Substitutions in a nanobody against an AhpD family alkylhydroperoxidase

The target was an AhpD family alkylhydroperoxidase from Actinomycetospora, possibly a single domain of it: MTTSIALEPRMPNPAAILPGVGEAIGGLIAATRAGGLPEPLLALVHLRVSLINGCASCVHGGTVEARAQGETDDRLATVGVWREAPWFTDEERVALELAEHVTRLADAGDAVPDALWSEVVRVFDEPARAALLLWIAVVNLFNRCNAPIRHVAGSGW

The starting nanobody, numbered sequentially rather than by an antibody scheme: EVQLVESGGGLVQAGGSLRLSCAASGSTFGSFETRWYRQAPGKQRELVASIGFFGGTEYVDSVKGRFTISRDNAENTLYLQMNSLKPEDTAVYYCWDKRFGDGGTEYWGQGTQVTVSS

Predicted starting complex, target first:
Amino acid sequence: MTTSIALEPRMPNPAAILPGVGEAIGGLIAATRAGGLPEPLLALVHLRVSLINGCASCVHGGTVEARAQGETDDRLATVGVWREAPWFTDEERVALELAEHVTRLADAGDAVPDALWSEVVRVFDEPARAALLLWIAVVNLFNRCNAPIRHVAGSGW
Amino acid sequence: EVQLVESGGGLVQAGGSLRLSCAASGSTFGSFETRWYRQAPGKQRELVASIGFFGGTEYVDSVKGRFTISRDNAENTLYLQMNSLKPEDTAVYYCWDKRFGDGGTEYWGQGTQVTVSS
């Protein structure tokens, strides 16, 4: 059975309109990858941030790519509610918690408390911490370009 | 315009190895999925291997276990390590890349010839 709803974005993605954006984003992605974080961790962080910001195209695309990388259905289905899911490692849990806090910076006066930062320092070395912060920021950039224009899931990046 | 440049092709005896490389001149490479294709004389171009945004790999059945696609994040270079080469692997090998943000434009390299002698 096939069921569909016709959906239209408000406009083309800003990166399709403004020259140079694709190259700039590619540079940020390359810089992130140089920090030594495992690809599965980057994929989980991407999904968690995208779920918070409600970016359907980002969630769909991220899920497809994570599954292609080897992610399991249980991990994908529970990344948004990871605290009570026992199949995320210590490193993954710290990264997911940081991702939530950094995405919600404006919601609290002390968005990344010292206790959380201590866990980040315990788990990640300085290049990895830099890459993790950068990746969270880059995913937020993706979400803010895609979600407001109602970029449709499944229509490509 | 972005050009993808393949290298590492050549003539090799059956059972031998080659490593192909692909890089983009003047731009960041590998933002999305990147692929190797090949085209033998009189045949359609076929996908050989791909590596996705988060590093997931796929291979055509005929090369599984013999070929390895990889991406060097520090060098922004795509590789294809080809081992246990067979005469059937003789083809022009093409690098393919799709860029974020310009409508998903596909870029093709000019190709590098791989010839496997028996």

All structures and binding effects described here were computed, and none was measured.

Mutant 1. It seemed that F100W, placed in CDR3 of the starting design, favored predicted binding. F100 had packed against target I25, F142 and W157. Tryptophan kept those neighbors and also reached target N13, A15 and C145, so its larger ring probably filled this mostly nonpolar patch more completely. This mutant became the running best.

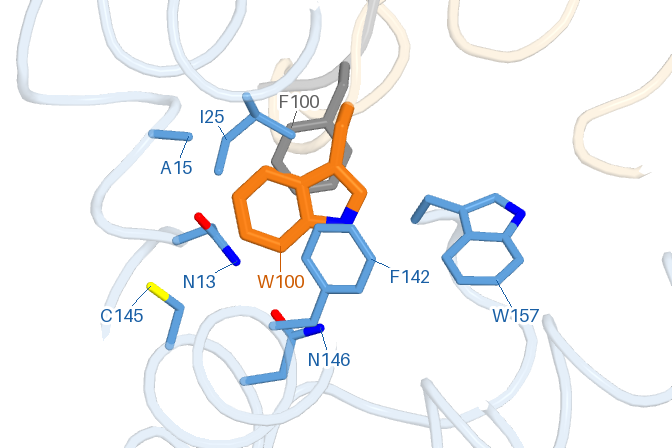
F100W near target I25, F142, C145 and W157, with the old side chain gray, the new one orange and target residues blue. Only one of the repeated predictions is pictured each time, with dashes for its possible hydrogen bonds; some don't hold up in repeat predictions, and the text doesn't count them.

Mutant 2. Here was the takeaway for S31Y with F32D, both in CDR1: predicted binding deteriorated sharply. S31 had sat against target G26 and I29, its backbone hydrogen-bonded to target R33, while F32 touched target W157. The mutant could not be placed reliably. Either crowding by tyrosine or swapping an aromatic ring for a charge might have been responsible.

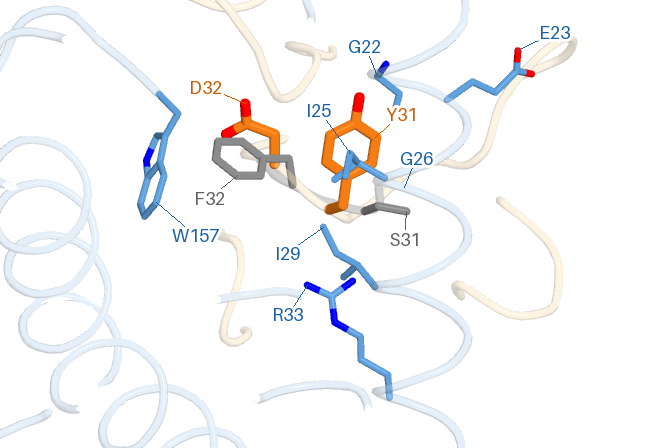
S31Y and F32D laid onto the earlier design's pose, near target G26, I29, R33 and W157.

Mutant 3. The G101N variant probably bound far worse than the running best, going by the prediction. This CDR3 glycine had made backbone hydrogen bonds with target A16 and W157, and asparagine kept only the bond to A16. The loop may have needed glycine's small size or unusual backbone freedom.

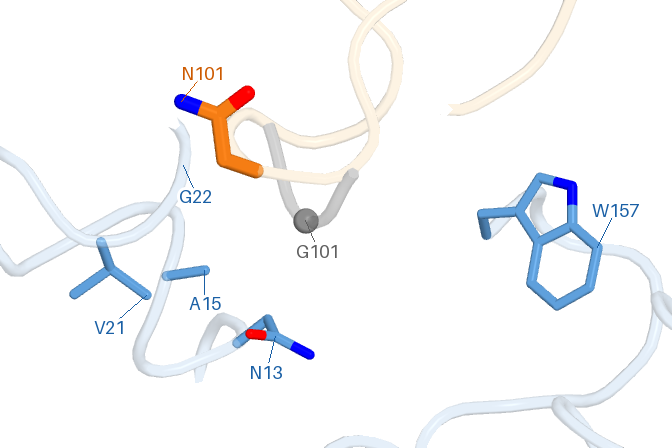
G101N near target N13, A15 and W157.

Mutant 4. After G30R in CDR1, the binder was predicted to hold the target much more loosely than the running best did. Glycine had only grazed target R33. Arginine brushed target G26, I29, A30 and R33 without settling against them, and binder S31 lost its packing on G26 and I29. A long, positive side chain beside the target's arginine plausibly unsettled the loop.

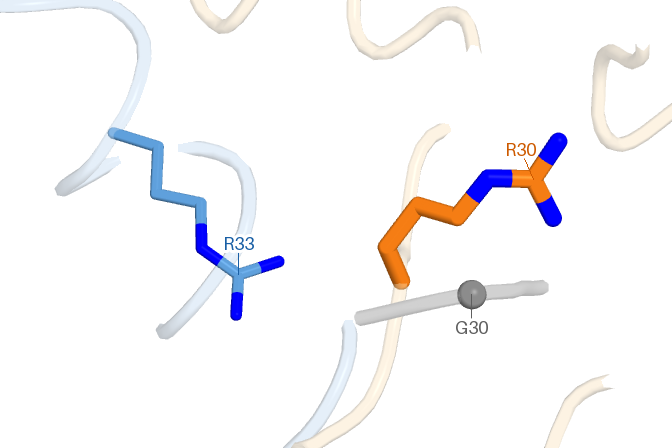
G30R near target R33.

Mutant 5. With S31Q in CDR1 and G56T in CDR2 engineered in, the target was expected to find the binder a looser partner. Q31 added a hydrogen bond to target R33 and touched A30, but left G26. T56 turned glancing contacts into packing on target A68 and a hydrogen bond to the Q69 backbone. Binder W100, however, lost target W157, and the added polar contacts evidently did not make up for the losses.

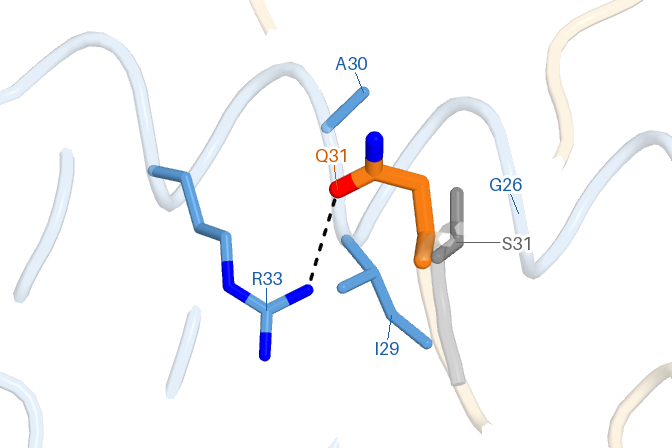
S31Q near target G26, I29, A30 and R33.

Mutant 6. It seemed that W100Y with G101L was strongly unfavorable to predicted binding. Tyrosine retained only target F142 and W157 from the broad patch that tryptophan had covered. L101 packed against target I25 and F142 but gave up glycine's backbone hydrogen bonds, and binder S27 and S31 lost packing too. Either substitution could have done the damage.

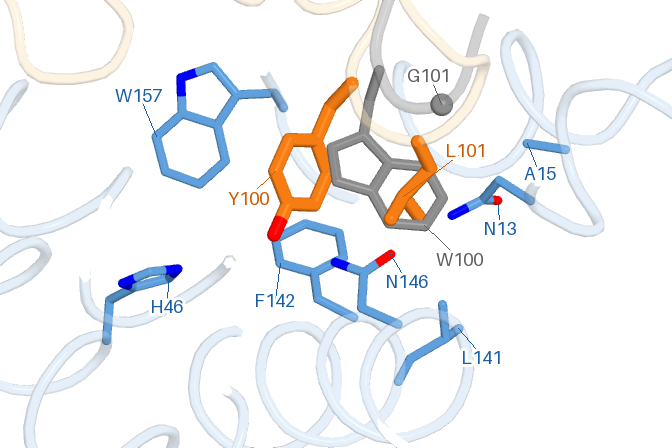
W100Y and G101L near target N13, A15, F142 and W157.

Mutant 7. The takeaway for G30S with F54L was that predicted binding held about steady. In CDR2, F54 had nestled among target L42, A43, H46, E65, Q69 and W135. In a shifted pose, leucine lost its packing on H46 and Q69 but reached target R33 and E39 and made backbone hydrogen bonds. S30 found no lasting partner, and binder S31 lost its bond to R33. Gains and losses apparently canceled, and the running best stayed unchanged.

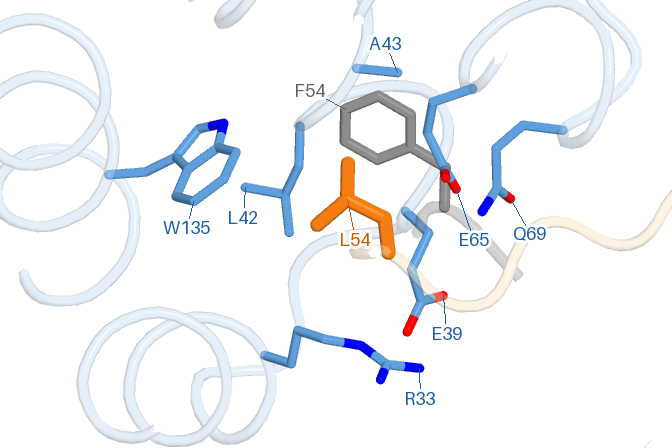
F54L near target R33, E39, L42, A43, E65 and W135.

Mutant 8. The variant with F53I in CDR2 and G101S probably bound worse, according to the prediction. F53 had packed against target I29, E65, W135 and F142. Isoleucine kept the backbone hydrogen bonds to target R33 and E65 but packed only on E65. S101 touched target N13 and A15 in place of glycine's backbone bonds. Both positions gave something up, so the cost could not be assigned to one.

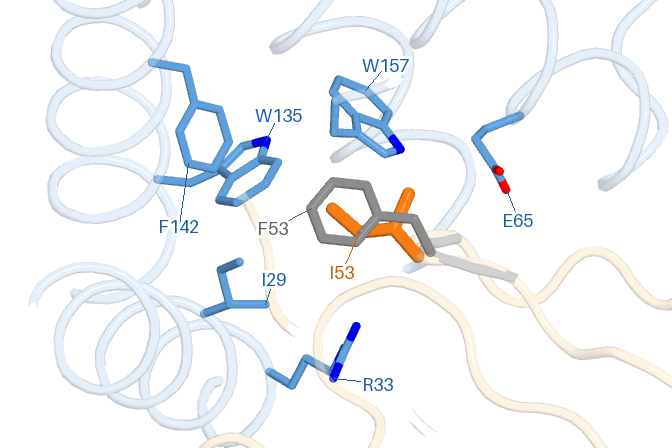
F53I near target I29, R33, E65, W135 and F142.

Mutant 9. After F53I with D102K, the binder was predicted to hold the target more tightly than the running best did. I53 packed on target I29, E65 and W157, giving up W135 and F142. In CDR3, D102 had only skimmed target A15 and W157, whereas lysine lay against target H151 and S155 and hydrogen-bonded to the backbones of S155 and W157. Its length and positive charge may have suited the target's C-terminal tail, though it was never tested alone. Both substitutions were carried forward.

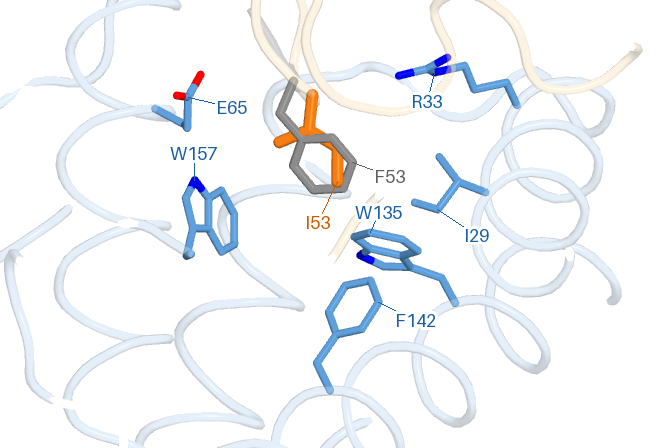
F53I near target I29, R33, E65 and W157.

Mutant 10. With F32M and F54L built in, the target was expected to find the binder a much looser partner. Methionine still touched target W157, as F32 had. Leucine kept target A43, E65 and W135 but lost packing on L42, H46 and Q69, despite new CDR2 backbone hydrogen bonds. Since F54L had been tolerated in mutant 7, either losing the ring at 32 or the changed context may have mattered.

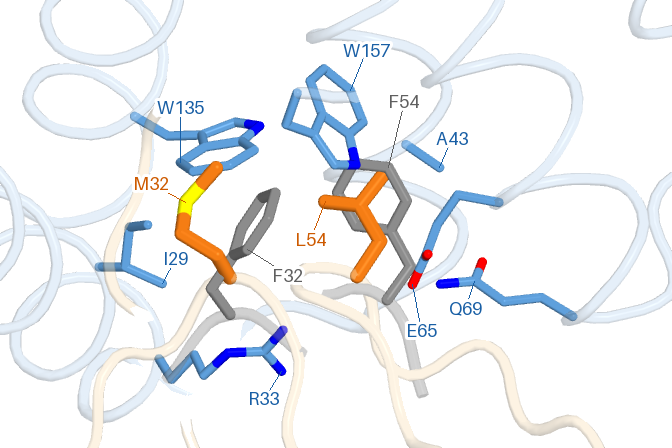
F54L and F32M near target A43, E65, W135 and W157.

Mutant 11. It seemed that G30D with F32H, placed in the running best, was very unfavorable to predicted binding. G30 had offered a backbone hydrogen bond to target R33, and F32 had rested on target W157. No dependable pose emerged for the mutant. Aspartate might have looked like a natural partner for R33, but it did not help enough alongside a smaller, more polar ring at 32.

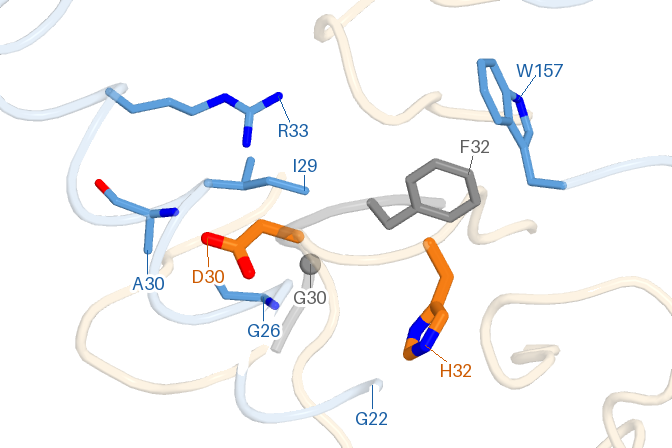
G30D and F32H near target I29, R33 and W157.

Mutant 12. Here was the takeaway for R99Y with G104L, both in CDR3: predicted binding deteriorated. R99 had packed on target G22 and formed a salt bridge with target E23. Tyrosine touched both but could not pair charges. L104 packed on target A16, which glycine had only grazed, while binder S31 lost target G26 and I53 lost target I29. The missing salt bridge was a plausible contributor.

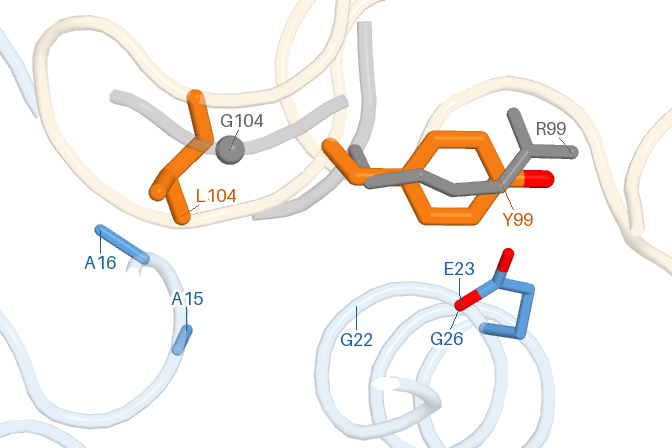
R99Y and G104L near target A16, G22 and E23.

Mutant 13. The F32V and F54G variant probably bound far worse, as modelled. It removed both the ring against target W157 and the ring filling the site around target L42, H46 and W135. No trustworthy pose was found, which was consistent with losing so much nonpolar surface at once.

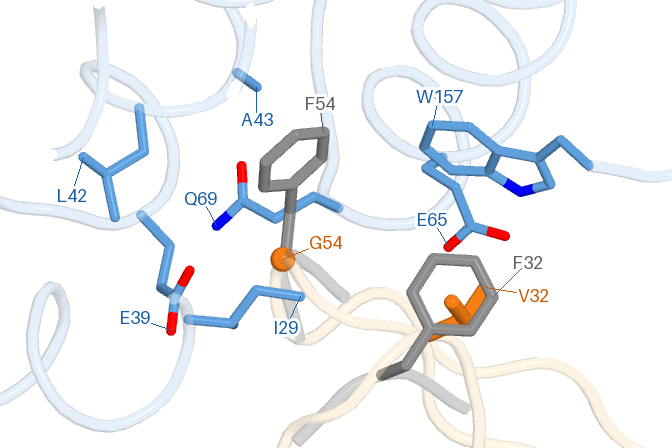
F54G and F32V laid onto the earlier design's pose, near target L42, A43, E65 and W157.

Mutant 14. After I53Y, the binder was predicted to hold the target far more loosely than the running best did. Tyrosine traded isoleucine's packing on target I29 and W157 for H46 and W135, while staying against E65. Phenylalanine had been accommodated here earlier, so the ring alone was an unlikely culprit. The hydroxyl may have fitted poorly in these largely nonpolar surroundings.

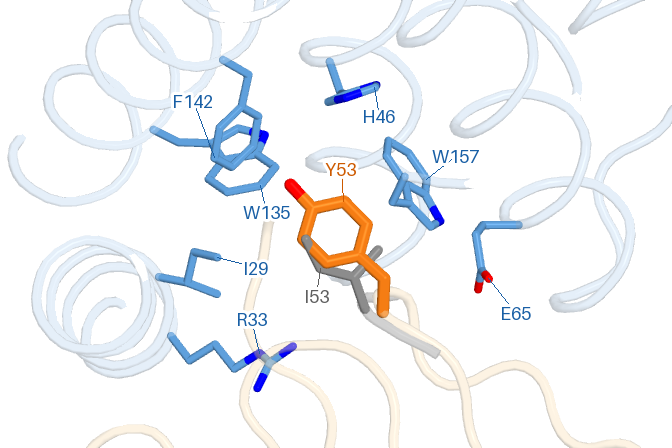
I53Y near target I29, H46, E65, W135 and W157.

Mutant 15. With T28S in CDR1 and W100P engineered in, the target was expected to find the binder a looser partner. S28 kept target G26, lost G27 and hydrogen-bonded to E23. Proline abandoned tryptophan's whole patch and merely brushed target G22, and binder K102 lost target H151. The vacated patch was the likelier cause, perhaps cushioned by new packing from binder F32 on target I25 and G26.

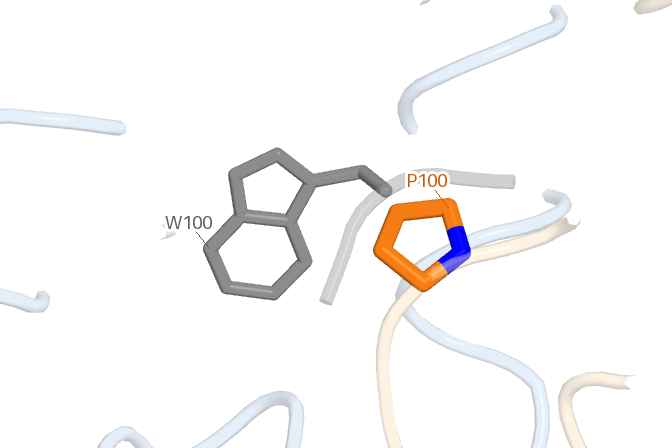
W100P, with the old binder laid onto the new pose and no target residue close enough to draw.

Mutant 16. It seemed that T34M with E58N, placed in the running best, favored predicted binding. Neither threonine nor methionine at CDR1 position 34 made steady contact with the target, and CDR2 position 58 only grazed target A68 before and after. The contacts did not explain the gain, though better internal packing or one less negative charge might have helped. This pair was carried forward.

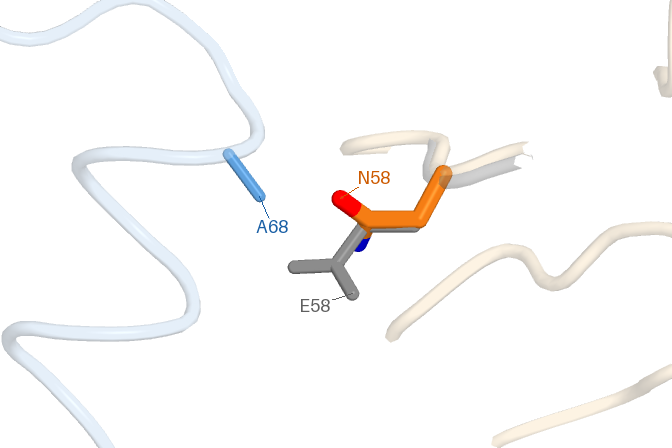
E58N near target A68.

Mutant 17. The takeaway for G101E was that predicted binding deteriorated severely. Glycine was by then only lightly touching target N13 and A15, yet glutamate left the binder without a credible pose. As with asparagine, this suggested that the position mattered for space or loop shape more than for direct contact.

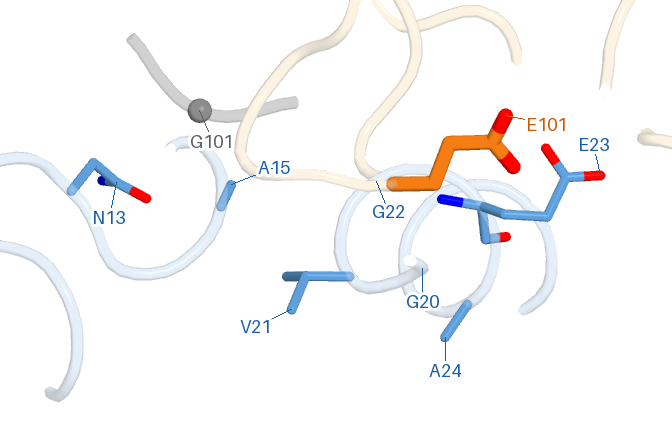
G101E laid onto the earlier design's pose, near target N13, A15, G22 and E23.

Mutant 18. The variant with F29A and F32I in CDR1 probably bound worse, by the prediction. F29 had had no steady target contact, whereas alanine touched target A30 and made a backbone hydrogen bond to R33. I32 stayed on target W157. However, binder S31 lost its bond to R33, K102 lost target S155, and binder E33 came close to the like-charged target E65. The phenylalanines may have been supporting the loop's shape.

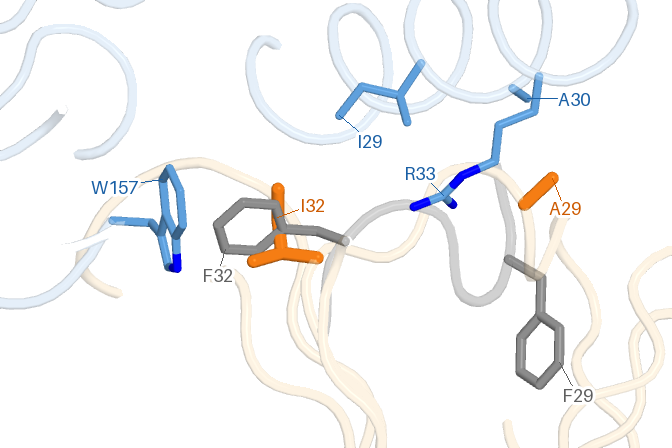
F32I and F29A near target I29, A30, R33 and W157.

The best design overall was mutant 16, carrying T34M, F53I, E58N, F100W and D102K. It had a confidently modelled interface and was predicted to bind far better than the start.

Its sequence: EVQLVESGGGLVQAGGSLRLSCAASGSTFGSFEMRWYRQAPGKQRELVASIGIFGGTNYVDSVKGRFTISRDNAENTLYLQMNSLKPEDTAVYYCWDKRWGKGGTEYWGQGTQVTVSS

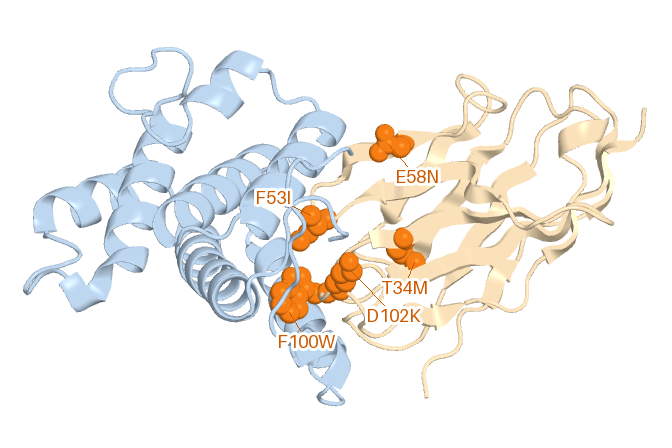
The whole final complex, with the target pale blue, the binder pale orange and side chains that differ from the start as orange spheres.

The predictions favored large nonpolar anchors at two sites. Binder W100 covered the patch around target I25, F142 and C145, and was the only substitution shown to help on its own. Binder F54 filled the site around target L42, H46 and W135, where leucine was tolerated in just one context. Beside it, position 53 accepted isoleucine or phenylalanine but not tyrosine. F32, against target W157, looked worth keeping, since every mutant replacing it fared worse, although each carried a second substitution.

Around those anchors, the favored design had positive side chains at 99, pairing with target E23, and at 102, reaching target H151 and S155. Small residues at 30 and 31 lay along the target helix bearing G26, I29 and R33, with backbone hydrogen bonding to R33. M34 and N58 were favored as a pair, for unclear reasons. The predictions argued against replacing G101, putting bulk at 30 or 31, or giving up nonpolar packing in exchange for extra hydrogen bonds.